Interviewer: The starting design is a nanobody directed at a bacterial helix-turn-helix transcriptional regulator, with residues numbered sequentially along each chain rather than by an antibody scheme.

The target is: MKKKDIHITPDTYDPAVCPVARTLGIIGGKWKPLILYLVSEGVNRFGKLSACLPGISKHMLTRQLRELEEDGILIRAVYPEVPPRVEYALTEKGRSLSAVTMAIMKWGQENL

The starting nanobody is: QVQLVESGGGLVQAGGSLRLSCAASESISSFYGMGWFRQAPGPEREFVATITISDGETYYRNSVKGRFTISRDNAKNTVYLQMNNMKPEDTAVYYCAATEVADLGDEDAYAYWGQGTQVTVSS

Computed backbone of the complex, before any changes:
Amino acid sequence: MKKKDIHITPDTYDPAVCPVARTLGIIGGKWKPLILYLVSEGVNRFGKLSACLPGISKHMLTRQLRELEEDGILIRAVYPEVPPRVEYALTEKGRSLSAVTMAIMKWGQENL
Amino acid sequence: QVQLVESGGGLVQAGGSLRLSCAASESISSFYGMGWFRQAPGPEREFVATITISDGETYYRNSVKGRFTISRDNAKNTVYLQMNNMKPEDTAVYYCAATEVADLGDEDAYAYWGQGTQVTVSS
Repeated sequence: MKKKDIHITPDTYDPAVCPVARTLGIIGGKWKPLILYLVSEGVNRFGKLSACLPGISKHMLTRQLRELEEDGILIRAVYPEVPPRVEYALTEKGRSLSAVTMAIMKWGQENL
Repeated sequence: QVQLVESGGGLVQAGGSLRLSCAASESISSFYGMGWFRQAPGPEREFVATITISDGETYYRNSVKGRFTISRDNAKNTVYLQMNNMKPEDTAVYYCAATEVADLGDEDAYAYWGQGTQVTVSS
């Protein structure tokens, strides 16, 4: 963070606009970082995601995926097979989070 | 907890017809899709037919297309499978299932399952 007359005080810091807080509001929690990692590794179908995350209910997985889609991180691809096949993919915005998820993984590998 | 109850299974001669019903304990309008899967001895469970609840789009396994018809009655919270011109290879336990997601071909995406009803087609 470059100095630009920024001095953090109660008068100058607003967590509502802090990029850390806003980012964690989108990708935070137990499940969303794991879902993003799995999708980035090619686990892109609901059933496979559910199987890789045995502690998540299908209702919760549905909600998590919908929220990531609404936030522009994931997109659903519907293929016209019989019956239709649905895959999840990272958007460009979602792919730009790869450095963040890798940093989380690296820190965990080194410290936990 | 949503419950799915199948009925209408039984014994039928080849060329005959059966109608399966699947009644849900809650409104089916909350589901994306409902459908039928079947399991014969030996092979894995296989897709038979699915229907989207909101718009009624139907999808069929090739081997049953033209012989089986899936339909829904949202007022009765029930899905039906009309099975005509039945063949011995249709013999299986038929399961009703429901999903909240659009991946209708992924049986692991179906959160709700009935107990199954036996369908036997005699030659």

How does it sit?

Designer: Mostly through its CDR3 loop. All structures and changes in binding here are computational predictions, not experimental observations.

The binder's Val101 rests against the target's Phe46 and Thr62, and its Ala109 also meets Phe46. The binder's Asp103 forms a salt bridge with the target's Arg45 and lies along the strand at Arg85 and Val86, hydrogen bonding to the Val86 backbone. Its Asp106 bonds to the backbone of the target's Gly47. Along a target helix, the binder's Glu100 hydrogen bonds to His59, while the backbones of its Asp108 and Tyr110 bond to Lys58. The target loop from Val82 to Pro84 is covered by the binder's framework Phe47, CDR2 Tyr59 and CDR3 Leu104.

Interviewer: What happens in the first round, with tyrosine in place of the binder's Asp106?

Designer: It ranks far worse, and the starting design remains the working design. Aspartate accepts a hydrogen bond from the backbone of the target's Gly47. With tyrosine, the complex cannot be placed reliably, so there are no new contacts to read. Added bulk and lost charge are both possible causes.

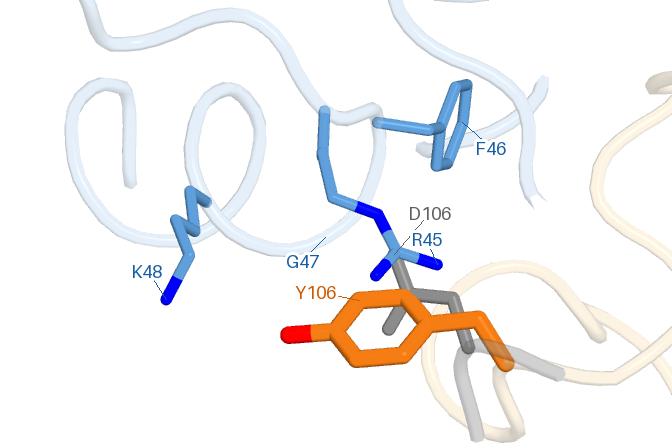
Tyrosine in place of Asp106 near the target's Arg45, Phe46 and Gly47, with the old side chain gray, the new one orange and target residues blue. These views use one predicted model apiece and draw its polar contacts as dashes; a bond that most other predictions lack is treated as absent in the text.

Interviewer: And glutamate in place of the binder's Asp103?

Designer: That ranks worse and is dropped. The side chain gives up the target's Arg45, Arg85 and Val86 backbone, instead touching Phe46 and Val86 and hydrogen bonding to Tyr88. The backbone of the binder's Ala102 gains a bond to the target's Arg76. The charge is unchanged, so the extra carbon probably spoils the fit.

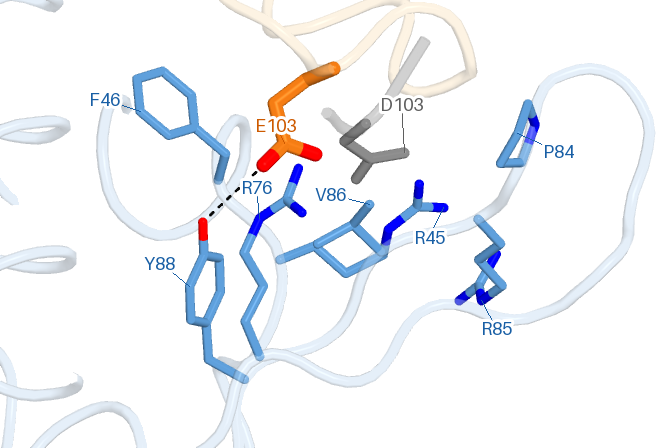
Glutamate in place of Asp103, with the target's Arg45, Phe46, Val86 and Tyr88.

Interviewer: What about tyrosine in place of the binder's Val101?

Designer: The design ranks worse, so valine stays. Tyrosine keeps valine's contacts with the target's Phe46 and Thr62, and also leans against and hydrogen bonds to Tyr88. Those gains don't explain the decline, though such a long aromatic side chain may be awkward to accommodate.

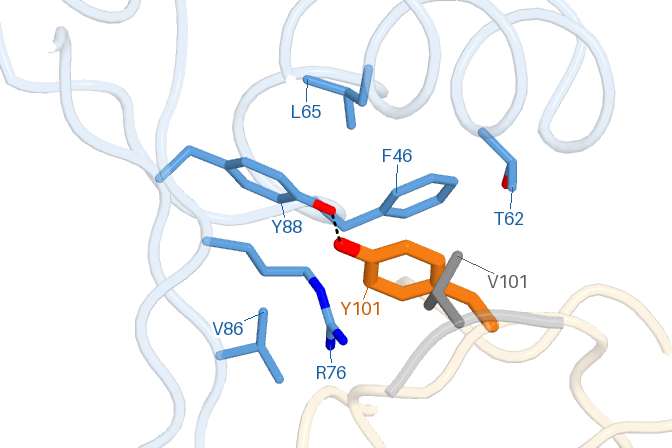
Tyrosine in place of Val101, with the target's Phe46, Thr62 and Tyr88.

Interviewer: How does proline in place of the binder's Ala109 fare?

Designer: Far worse in the ranking, and it is discarded. Alanine sits against the target's Phe46, whereas the proline variant has no dependable placement. Proline restricts the backbone and removes its amide hydrogen, which may be incompatible with this loop's shape.

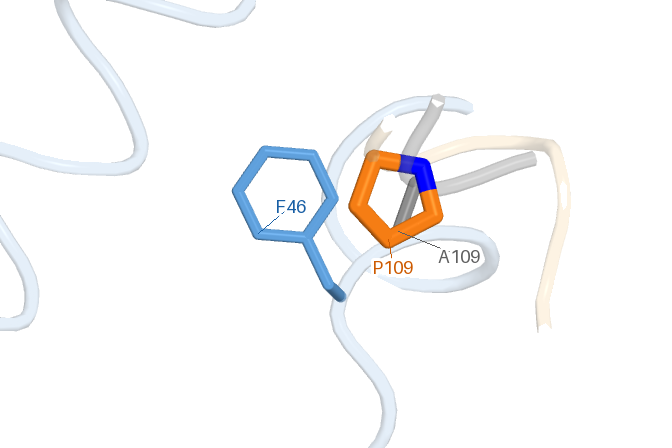
Proline in place of Ala109, beside the target's Phe46.

Interviewer: Next is arginine in place of the binder's Asp106.

Designer: It ranks far worse and isn't kept. The prediction settles on no convincing arrangement. Arginine's side chain cannot accept the hydrogen bond from the target's Gly47, and it would bring positive charge near the target's Arg45.

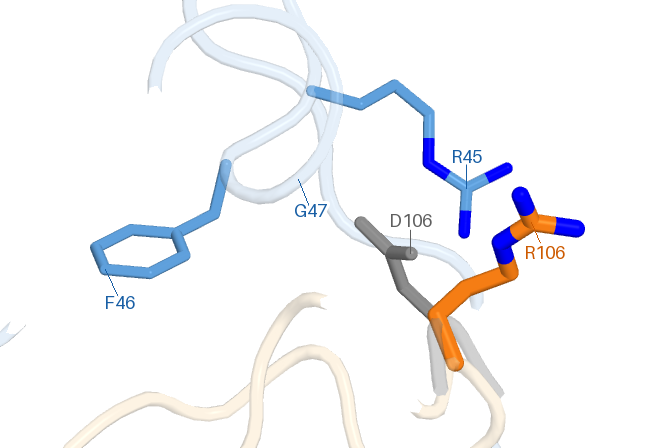
Arginine in place of Asp106, with the target's Arg45, Phe46 and Gly47.

Interviewer: And asparagine in place of that same Asp106?

Designer: This too ranks far worse, again without a trustworthy complex, so aspartate stays. Asparagine is about the same size and could in principle bond to the target's Gly47, so bulk alone cannot explain the pattern. All the replacements here remove the negative charge, which suggests the carboxylate itself matters.

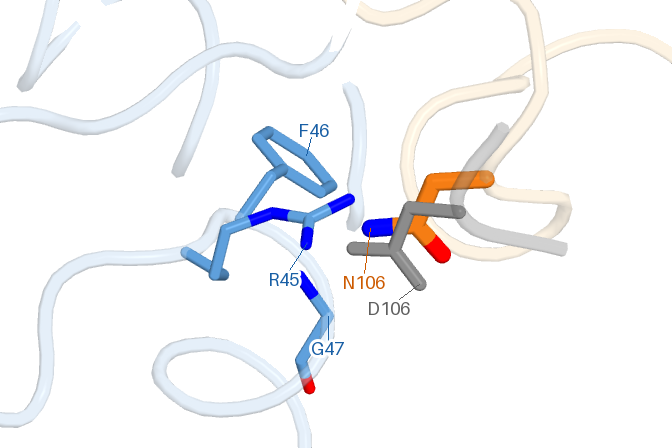
Asparagine in place of Asp106, with the target's Arg45, Phe46 and Gly47.

Interviewer: What does asparagine in place of the binder's Val101 do?

Designer: It ranks better and becomes the working design. Asparagine keeps the target's Phe46, leaves Thr62 and hydrogen bonds to Tyr88. Tyrosine also bonded to Tyr88, so the advantage may lie in doing so with a compact side chain.

The surroundings shift too. The binder's Gly105 gains a backbone bond with the target's Pro84, its Glu100 settles against His59, and its Phe47 reaches Val82. Meanwhile the binder's Tyr59 loses Val82, and its Asp103 loses Arg85.

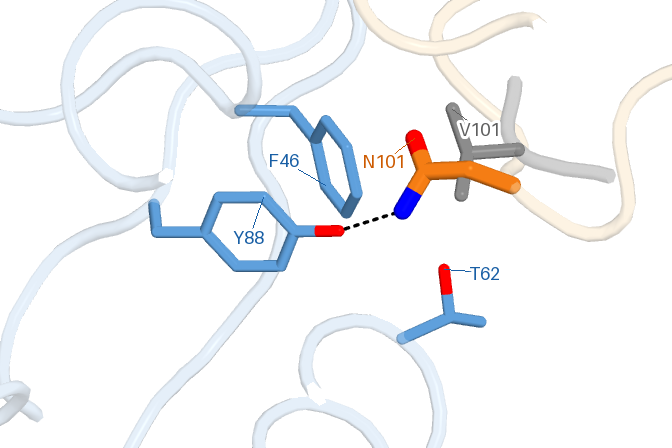
Asparagine in place of Val101, with the target's Phe46, Thr62 and Tyr88.

Interviewer: With Asn101 present, what about glutamate in place of the binder's Asp103?

Designer: Here it ranks far worse, and aspartate is retained. Glutamate preserves the bridge to the target's Arg45 and the bond to the Val86 backbone, but no longer nestles against Val86. The contacts just gained by the binder's Phe47, Glu100 and Gly105 disappear. Fitting the longer side chain seems to displace the rest of the interface.

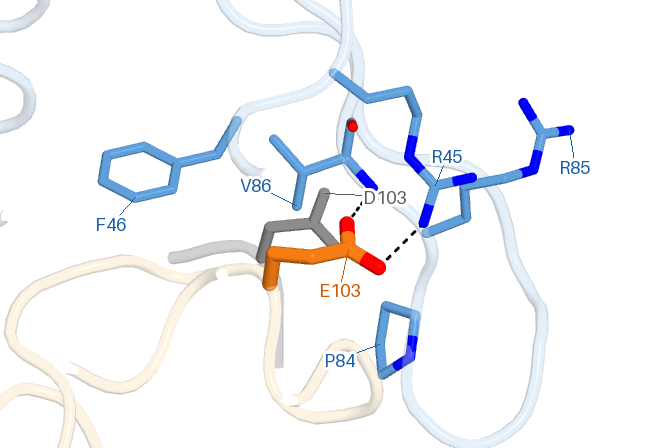
Glutamate in place of Asp103, with the target's Arg45, Arg85 and Val86.

Interviewer: The next round has serine in place of the binder's Gly105.

Designer: The ranking improves, and serine joins the working design. Glycine offers only its backbone bond with the target's Pro84. Serine keeps that, touches Pro83, and hydrogen bonds to Arg45 and the Pro84 backbone. A small hydroxyl side chain appears well suited to linking these target loops.

The binder's Leu104 also gains a backbone bond with Pro84. Its Tyr59 recovers Val82 as its Phe47 lets go, and its Asp103 recovers Arg85.

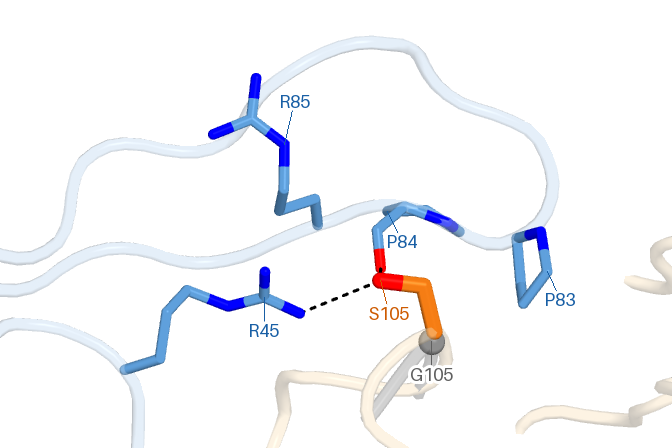
Serine in place of Gly105, with the target's Arg45, Pro83 and Pro84.

Interviewer: What comes of isoleucine in place of the binder's Glu100?

Designer: It ranks worse, so glutamate remains. Isoleucine still touches the target's His59 but cannot hydrogen bond to it, and the binder's Asp108 loses its backbone bond to the target's Lys58. Nonpolar contact apparently replaces only part of what glutamate provides.

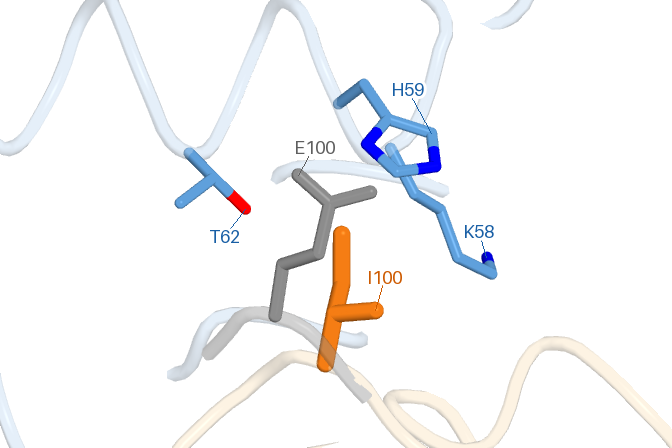
Isoleucine in place of Glu100, with the target's Lys58, His59 and Thr62.

Interviewer: And glutamate in place of the binder's Ala102?

Designer: It ranks about the same and isn't carried forward. Alanine only grazes the target's Arg76, Pro84 and Val86. Glutamate lies against Arg76 and forms salt bridges with it and Arg66. The cost of taking charged groups out of water may cancel the attraction, so a new salt bridge need not improve predicted binding.

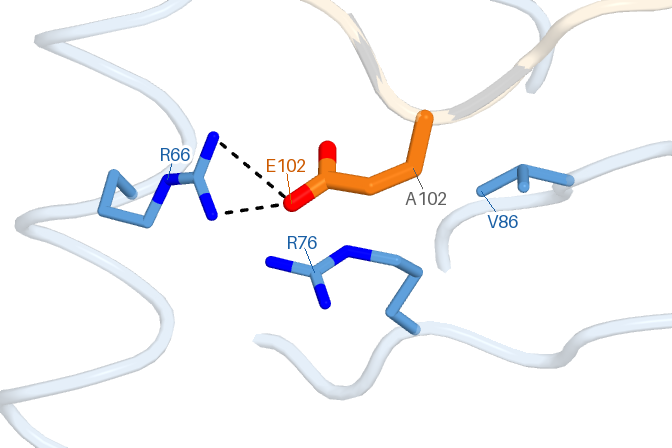
Glutamate in place of Ala102, with the target's Arg66, Arg76 and Val86.

Interviewer: How about serine in place of the binder's Glu100?

Designer: Serine ranks far worse and is set aside. It loses the target's His59 altogether and merely brushes Thr62. Taken with isoleucine, this suggests the position needs both enough reach to touch His59 and a polar tip to bond with it.

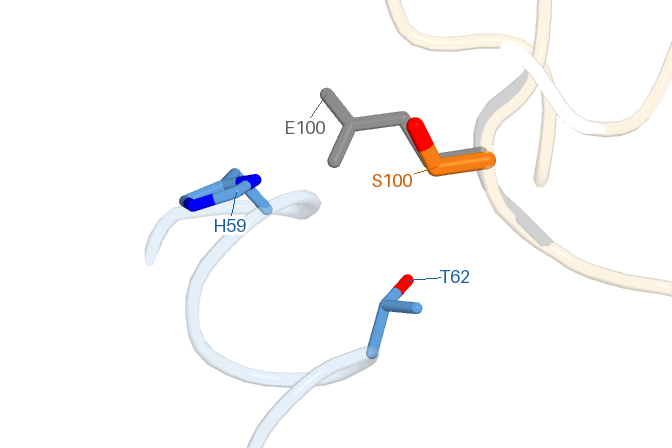
Serine in place of Glu100, with the target's His59 and Thr62.

Interviewer: What happens with asparagine in place of the binder's Tyr110?

Designer: The result ranks far worse, and tyrosine stays. In the working design, tyrosine has only a glancing contact with the target's Lys58, while the asparagine variant makes a backbone bond to it. The losses are elsewhere: the binder's Asp103 loses the target's Arg85 and Val86 backbone, and its Leu104 loses the bond with Pro84. The ring may help hold CDR3 in shape.

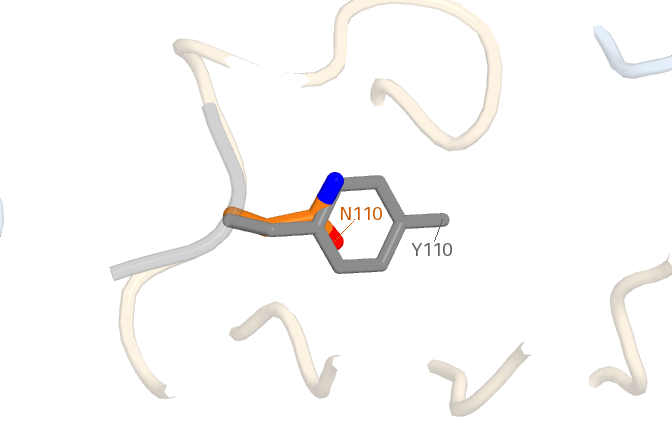
Asparagine in place of Tyr110, with no target residue near enough to be drawn.

Interviewer: Now a pair in the binder: isoleucine in place of Glu100 and glutamate in place of Asp108.

Designer: Together they rank worse, and neither is adopted. Isoleucine touches the target's His59 and Thr62 but lacks the hydrogen bond. Glu108 repeats aspartate's contact with the target's Gly47 and backbone bond to Lys58, and the binder's Phe47 regains Val82. Isoleucine ranks worse alone too, making it the likelier cause.

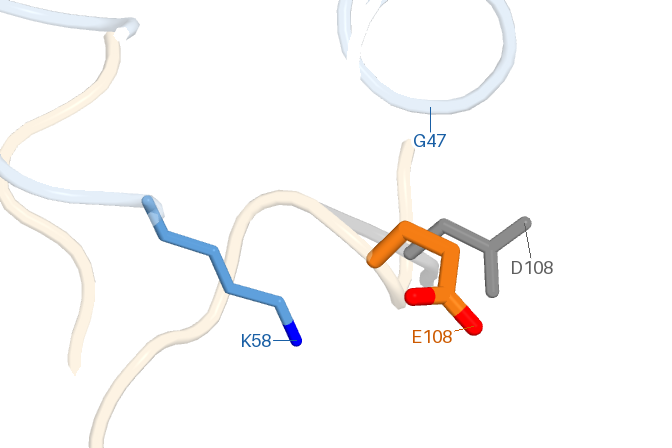
Glutamate in place of Asp108, with the target's Gly47 and Lys58.

Interviewer: What about glutamate in place of the binder's Asp103, with threonine in place of its Ser105?

Designer: That pair ranks far worse and is dropped. No reliable complex emerges to show what becomes of either residue's bonds to the target's Arg45 and the backbone at Pro84 or Val86. Glutamate here is already unfavorable alone, so this says little about threonine.

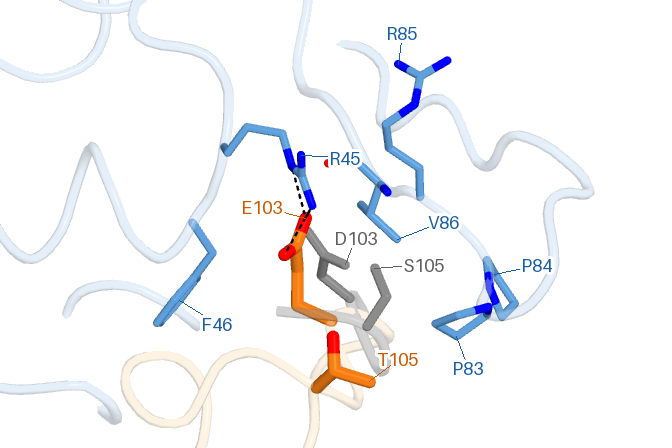
Glutamate in place of Asp103 and threonine in place of Ser105, with the target's Arg45 and Pro83 through Val86.

Interviewer: And glutamate in place of the binder's Asp108 by itself?

Designer: The ranking is essentially unchanged, so the working design keeps aspartate. Glutamate retains the contact with the target's Gly47 and the backbone bond to Lys58, and adds a salt bridge with Lys58. A bridge between such flexible side chains may simply be worth little.

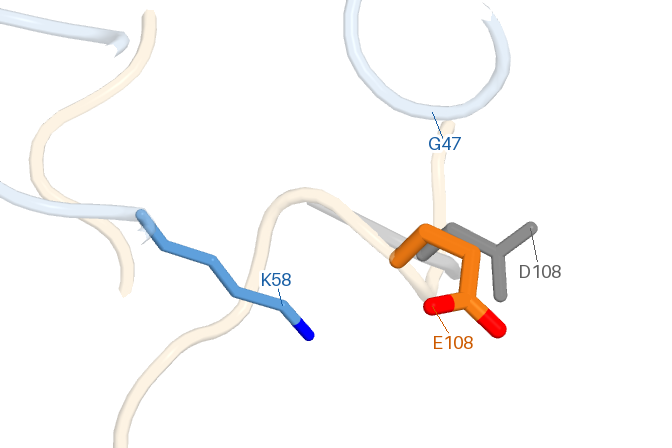
Glutamate in place of Asp108, beside the target's Gly47 and Lys58.

Interviewer: Next come phenylalanine in place of the binder's Tyr59 and tryptophan in place of its Asp103.

Designer: The combination ranks far worse and is discarded, with its placement left uncertain. Phenylalanine removes a hydroxyl from the ring covering the target's Val82 to Pro84. Tryptophan puts a bulky, uncharged group where aspartate pairs with the target's Arg45. That is the more drastic change, but neither is tested alone.

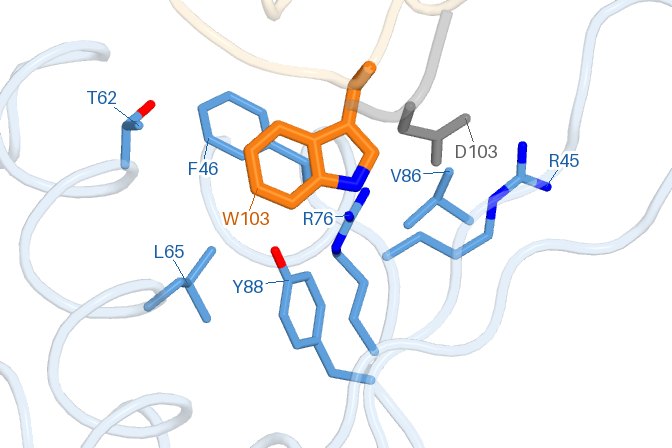
Tryptophan in place of Asp103, with the target's Arg45, Phe46, Val86 and Tyr88.

Interviewer: What does glycine in place of the binder's Tyr59 do?

Designer: It ranks worse, so tyrosine is kept. The ring covers the target's Val82, Pro83 and Pro84, whereas glycine hardly reaches Val82. The binder's Thr50 picks up Pro83, apparently without compensating. Aromatic rings stack well against prolines, which probably accounts for the preference.

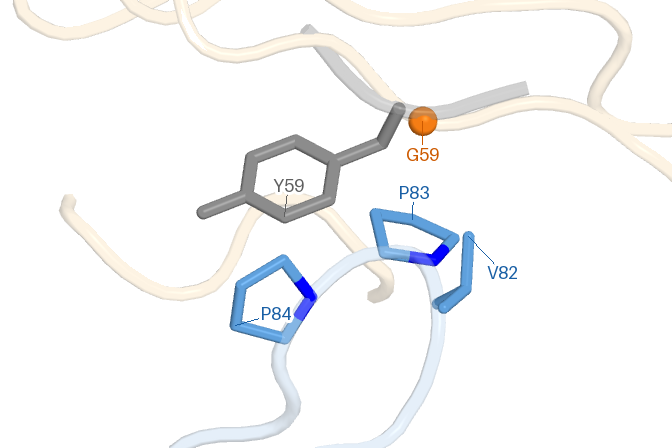
Glycine in place of Tyr59, with the target's Val82, Pro83 and Pro84.

Interviewer: And histidine in place of the binder's Asn101, together with glutamate in place of its Asp108?

Designer: This ranks better, and both enter the working design. Histidine keeps the contact with the target's Phe46 and the hydrogen bond to Tyr88, while its ring also lies against Val86 and Tyr88. Glu108 again adds the bridge to the target's Lys58. Since that replacement alone leaves the ranking level, histidine probably supplies the gain, though the two could cooperate. It seems to fill the site better than asparagine without tyrosine's length.

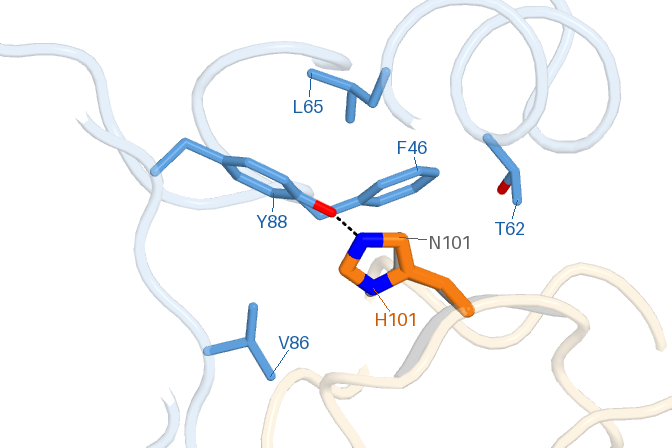
Histidine in place of Asn101, with the target's Phe46, Val86 and Tyr88.

Interviewer: Which design comes out best overall?

Designer: That last one, carrying His101, Ser105 and Glu108. It ranks far better than the start, and its interface is predicted with confidence.

Its sequence is: QVQLVESGGGLVQAGGSLRLSCAASESISSFYGMGWFRQAPGPEREFVATITISDGETYYRNSVKGRFTISRDNAKNTVYLQMNNMKPEDTAVYYCAATEHADLSDEEAYAYWGQGTQVTVSS

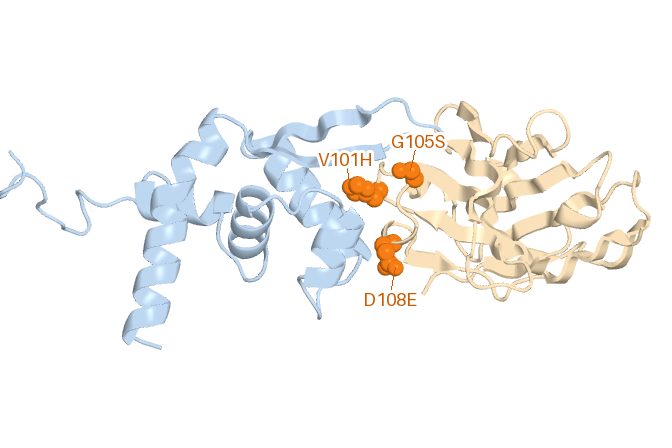
The whole final complex, with the target pale blue, the binder pale orange and the side chains that differ from the start as orange spheres.

Interviewer: So what does this target want from a binder?

Designer: The predictions favor a closely fitted, largely polar CDR3. At binder position 101, they prefer a moderately sized hydrogen bonding residue, with histidine the best tried, against the target's Phe46, Val86 and Tyr88. They favor aspartate at 103 for the target's Arg45 and Val86 backbone, serine at 105 between Arg45 and Pro84, aspartate at 106 for the Gly47 backbone, and glutamate at 100 for His59. Tyrosine is preferred at 59, over the target's prolines, and at 110, perhaps for loop support. Either acidic residue serves at 108.

They argue against lengthening the binder's Asp103, removing the charge at 106, shortening Glu100 or making it nonpolar, and putting tyrosine at 101 or proline at 109. Extra salt bridges at 102 or 108 bring no clear predicted gain alone. The favored replacements add close polar contacts while preserving the loop's hold on the target's backbone.